Q: A loop proline in the bacterial quinol monooxygenase YgiN lies against several side chains of a nanobody designed to bind it.

The YgiN target: MTQLALIIRHQTRPGQRDQVRKVWETHLAPAVDGNPGHLAYFYCFDDTDPDAISAFQVYDSAESSQQFLQTAAYAAYLRDVEPLLTGPPQVTPLTPVWSKRPTASGDRVDVV

The starting binder: QLQLVESGGGLVQPGGSLRLSCEASGFTSNPIIVYWYRQAPGKQRELVAFIYNEVNTYYADSVKGRFTISRDNAKNTVYLQMNSLRPEDTAIYYCVTPVKVGGKNYHYWGKGTPVTVSS

A model of the two together, with the target as the first chain:
Amino acid sequence: MTQLALIIRHQTRPGQRDQVRKVWETHLAPAVDGNPGHLAYFYCFDDTDPDAISAFQVYDSAESSQQFLQTAAYAAYLRDVEPLLTGPPQVTPLTPVWSKRPTASGDRVDVV
Amino acid sequence: QLQLVESGGGLVQPGGSLRLSCEASGFTSNPIIVYWYRQAPGKQRELVAFIYNEVNTYYADSVKGRFTISRDNAKNTVYLQMNSLRPEDTAIYYCVTPVKVGGKNYHYWGKGTPVTVSS
């Protein structure tokens, strides 16, 4: 299965970025955390635009990304977030071609 | 110069079908993601469907199983196949894609194509 990465950019209405984060935390954070098909997810404020958010995420397959779009959590997020945005998000699909082996995966050296 | 043009709307009986087209012109490459929205008189605009790449699609619950979004990259066109149409599907249908200009995101909307579902 080929992994699918995405950058999704939200442009919020002026001053609404914290509220968009709260909507995301309410609906999507638990769904992402519980989704084995999400291999990585970084929800980021844009430091150059105070009204922009970029989310970098990696799915284990395009099928997993399609399945996530079908969830009730995703639908609820879209409903609640839409009035806070200037328009629908920009999506940039990406193919990961290299990634660092996770260093947090227990590369600890035990000393006796 | 960038242009999205919807077509294929019209009057249809309940249970009928229509295929809407959204043709993009003036873009350097095909739009990555295309959304379909609709707006009935006196109602809020609502998301109907979107597609990014050739296979990742989303449908609103109100249209799942009845509508199919697809694209033909050779024609730079996105389609919305609408089957089993109901009176509540009556609306002006718009396609939209985000466009980045000068580092900021903007949205480029078509002018809309009206769909009426009535006896």

How should I read the comparisons?

A: Structures and binding changes alike are computed, with no measurement to confirm them. That proline is target P88. Numbering is sequential, without an antibody scheme. Each variant makes one binder substitution in the template, the best design so far.

Q: Y58 in CDR2 rests against target Y74 and L78. I only have budget for variants that improve binding. Does Y58L qualify?

A: It doesn't; predicted binding falls sharply. No reliable pose emerges, but leucine may be too small to cover this helical patch.

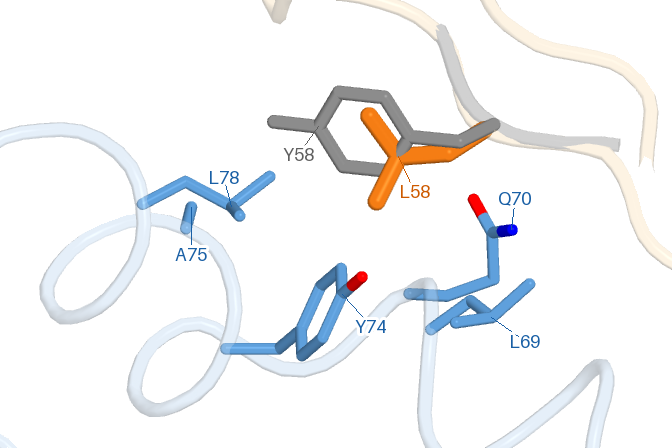
Y58L laid onto the template's pose, with the old side chain gray, the new one orange and target residues, including Y74 and L78, blue. In every panel, a dashed line is a polar contact in that particular model; only those that persist from model to model count as bonds in the text.

Q: Y52 in CDR2 touches target L6 and V91 and hydrogen-bonds to S65. Predict the consequence of Y52M for target engagement.

A: Probably no change. Methionine keeps both nonpolar contacts, suggesting the hydrogen bond is dispensable. Binder N105 also meets target Q90.

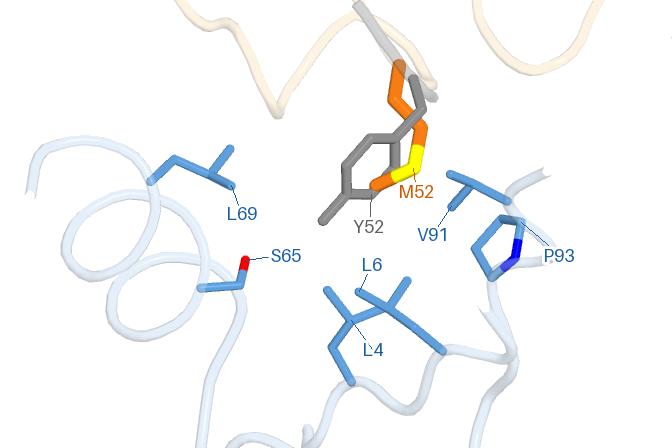
Y52M near target L6, S65 and V91.

Q: Y35 in CDR1 lies against target P88 and P89, hydrogen-bonding to the latter's backbone. So if I introduce Y35F, does binding go down?

A: Yes, it is predicted to drop, and the pose is uncertain. Phenylalanine lacks the hydroxyl that makes that bond, a likely cause.

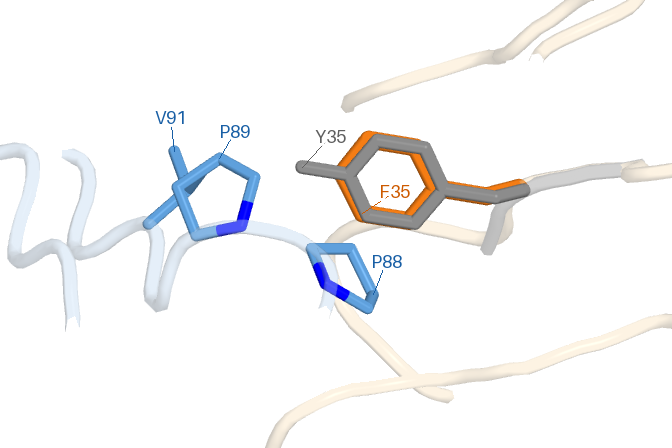
Y35F beside target P88, P89 and V91.

Q: Back to Y52 and its contacts with target L6, S65 and V91. Tag Y52L as better, worse or tie.

A: A predicted tie. Leucine keeps only target V91, so the position seems tolerant. The template stays unchanged.

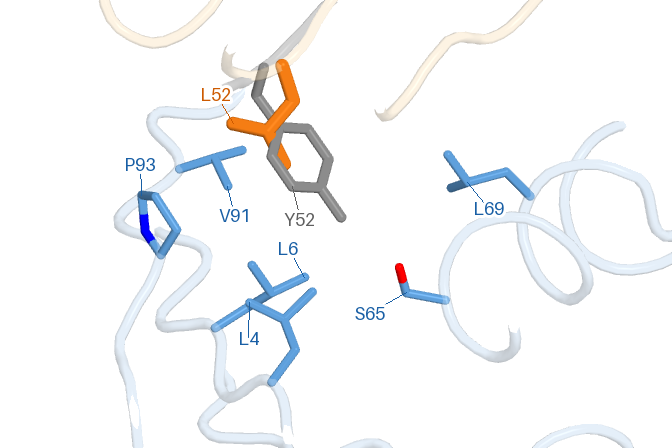
Y52L with target L6, S65 and V91.

Q: I32 in CDR1 leans on target P93. Does I32S earn a place in my budget?

A: It does; predicted binding rises greatly, and I32S joins the template. Serine hydrogen-bonds to target Q90 and the V91 backbone, so a small polar group seems to suit this strand better than a hydrophobic one. Binder Y52 also gains target L69, and binder N56 bonds to the target's A62 backbone.

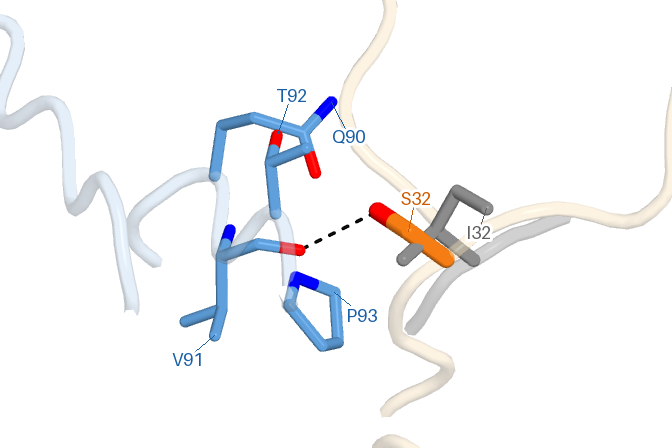
I32S along target Q90, V91, T92 and P93.

Q: T57 in CDR2 hydrogen-bonds to target Q66 through both backbone and side chain. What does T57S do to engagement?

A: Probably nothing. Only the backbone bond remains, while binder I33 picks up target Q90. The side-chain bond appears to add little.

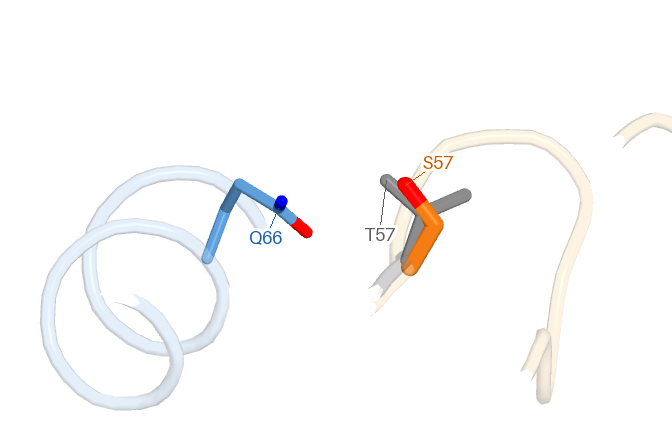
T57S next to target Q66.

Q: N105 in CDR3 hydrogen-bonds to target Q11. If I introduce N105F, does binding go down?

A: No, it is predicted to go up, and N105F is carried forward. The ring lies against target R9 and Q90, and binder K100 no longer sits near the like charge of target R9. Added surface contact and reduced repulsion may both help.

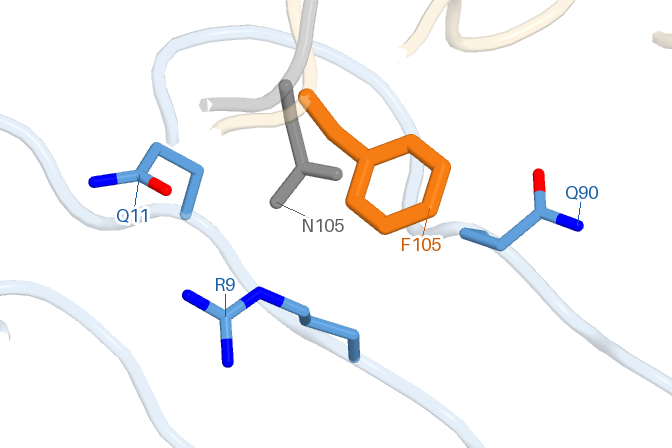
N105F among target R9, Q11 and Q90.

Q: H107 in CDR3 covers target G87 and P88 and hydrogen-bonds to the P88 backbone. Is H107N better, worse or a tie?

A: A tie in the prediction, so histidine stays. Asparagine preserves those contacts, its amide plausibly standing in for a ring nitrogen, and binder V96 gains contact with target P88.

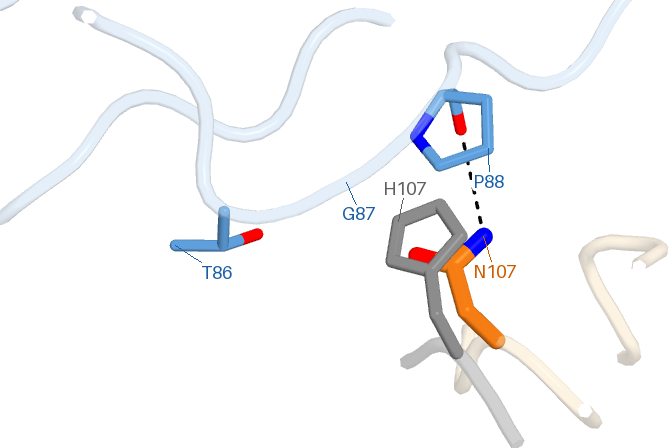
H107N beside target T86, G87 and P88.

Q: Does H107L, replacing that same histidine on target G87 and P88, qualify as an improvement?

A: It doesn't; computed binding drops steeply. There is no dependable pose to inspect, but leucine's side chain cannot make the hydrogen bond that histidine and asparagine share, which probably matters.

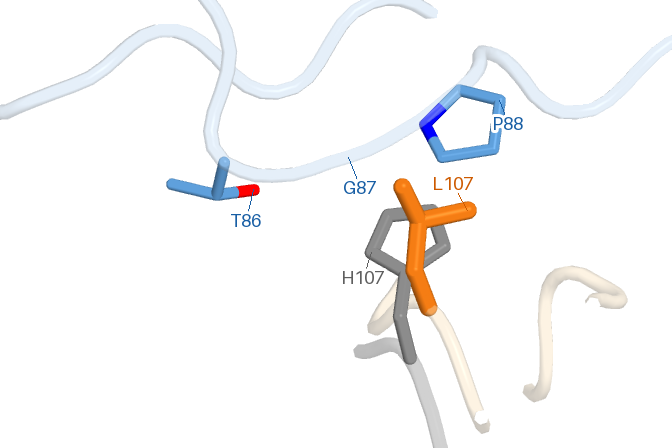
H107L laid onto the template's pose, near target T86, G87 and P88.

Q: F50 in CDR2 presses on target L69 and Y74. What do you expect from F50L?

A: Probably weaker engagement. Leucine only grazes target Y74, apparently lacking the ring's reach. Binder N53 gains target P93 and the binder's T57 backbone bonds to target Q70, seemingly without compensating.

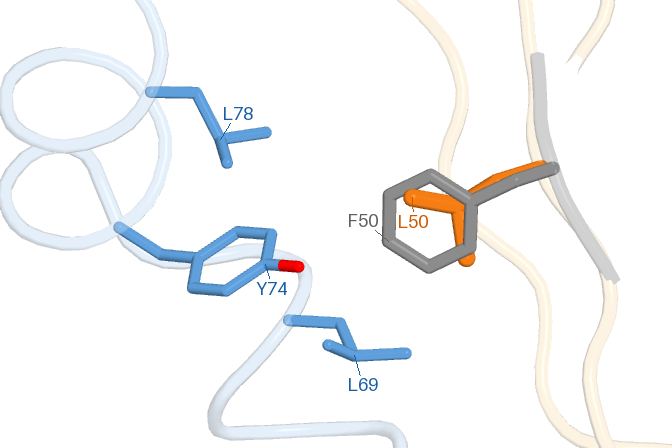
F50L facing target L69, Y74 and L78.

Q: N53 in CDR2 just brushes target L4. Does binding fall with N53T?

A: No, modelled binding rises, and N53T enters the template. Threonine sits against target P93, where its methyl group may suit the nonpolar ring. In CDR3, the G103 backbone now hydrogen-bonds to target R9 and binder K104 meets target Q11, which may contribute.

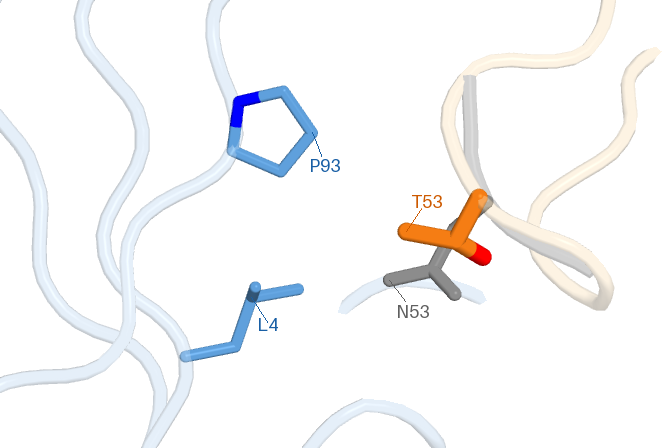
N53T near target L4 and P93.

Q: Y35 still contacts target P88 and P89, with its hydrogen bond to the P89 backbone. Which tag fits Y35W: better, worse or tie?

A: Worse, by prediction. Tryptophan keeps those contacts, so they don't explain the drop. Binder G103 and K104 lose theirs, perhaps because the larger ring shifts the fit.

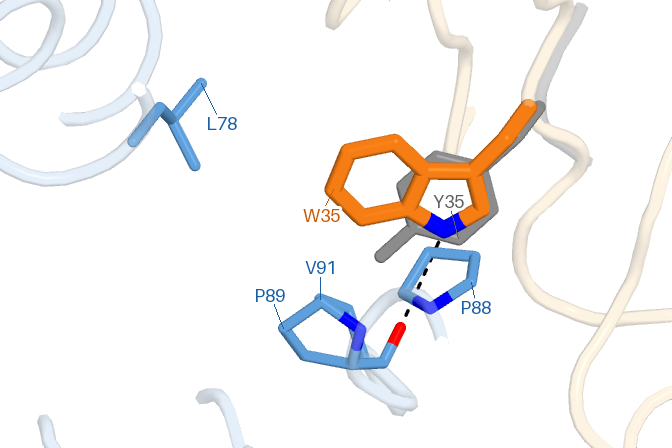
Y35W with target L78, P88, P89 and V91.

Q: S32 hydrogen-bonds to target Q90 and the V91 backbone. Is S32D worth my budget?

A: It isn't; predicted binding is flat. Aspartate keeps the bond to target Q90 and trades the other for contact with target T92 and P93, possibly an even exchange.

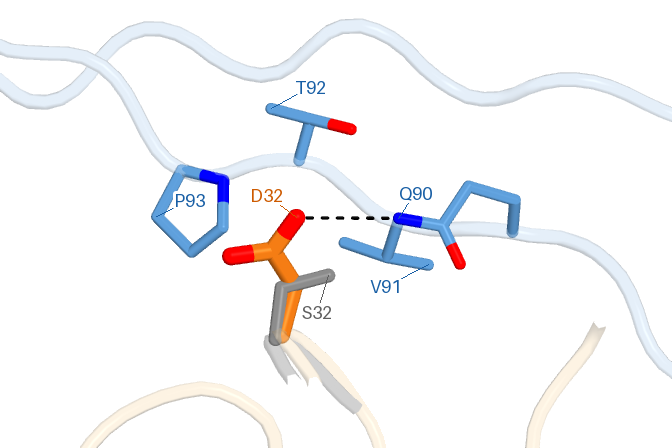
S32D along target Q90, V91, T92 and P93.

Q: I33 in CDR1 nestles against target Q90 and V91. Predict the effect of I33M.

A: Probably much weaker engagement. Methionine retains only target V91, and although binder S32 gains target P93, binder G103 and K104 lose their contacts. Isoleucine's compact, branched shape may fit this strand better than a flexible chain.

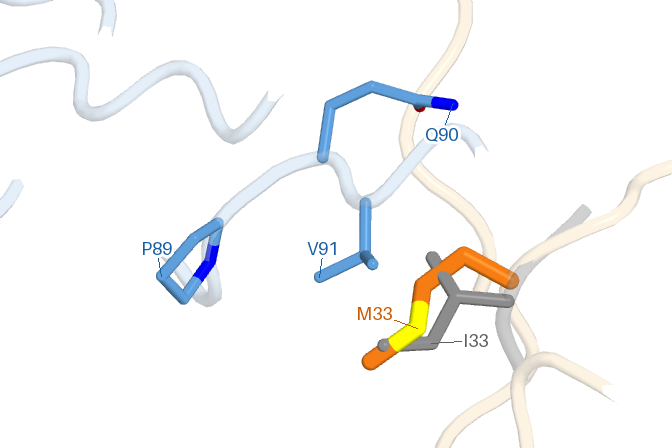
I33M against target P89, Q90 and V91.

Q: Y52 now touches target L6, L69 and V91 and still bonds to S65. If I introduce Y52F, does binding drop?

A: No, it is expected to hold steady. The ring keeps its nonpolar contacts, and binder N56 now bonds to target S65. Again the hydroxyl looks optional.

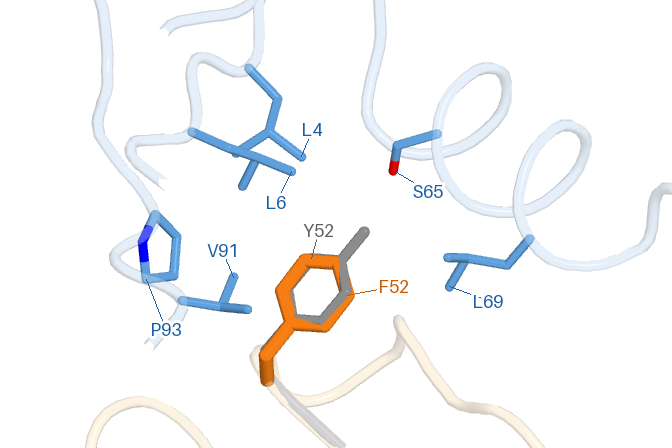
Y52F among target L6, S65, L69 and V91.

Q: With Y58 resting on target Y74 and L78, tag Y58A as better, worse or tie.

A: Worse, by a wide predicted margin. Alanine merely skims target L69 and Q70, and the contacts of binder G103 and K104 disappear. Together with Y58L, this suggests the patch needs a large ring.

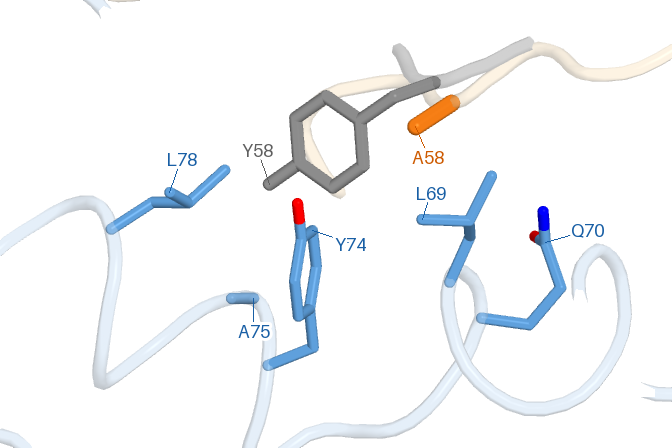
Y58A near target L69, Q70, Y74 and L78.

Q: Which design comes out best overall?

A: I32S/N53T/N105F, predicted to bind far better than the start, with a confidently modelled interface.

Its sequence: QLQLVESGGGLVQPGGSLRLSCEASGFTSNPSIVYWYRQAPGKQRELVAFIYTEVNTYYADSVKGRFTISRDNAKNTVYLQMNSLRPEDTAIYYCVTPVKVGGKFYHYWGKGTPVTVSS

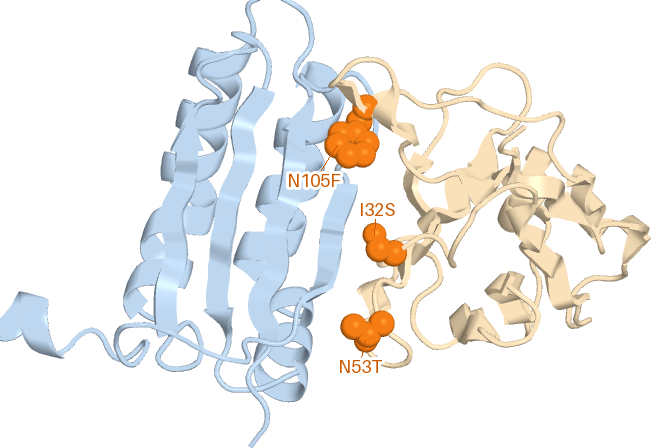
The whole final complex, with the target pale blue, the binder pale orange and the I32S/N53T/N105F side chains as orange spheres.

Q: So what does this target want from a binder?

A: The predictions favor aromatic rings at binder 50 and 58, over the helical patch of target L69, Y74 and L78. At the target's P88–P89 loop, they favor side chains that both lie against it and hydrogen-bond to its backbone: tyrosine at binder 35, and histidine or asparagine at 107.

Along the target strand from Q90 to P93, they favor a small polar residue, serine or aspartate, at binder 32, with isoleucine at 33, threonine at 53 and phenylalanine at 105. Binder 52 accepts several hydrophobic side chains, and 57 takes serine or threonine.

They argue against shrinking binder 50 or 58, removing the hydroxyl or enlarging the ring at 35, and placing isoleucine at 32, methionine at 33 or leucine at 107.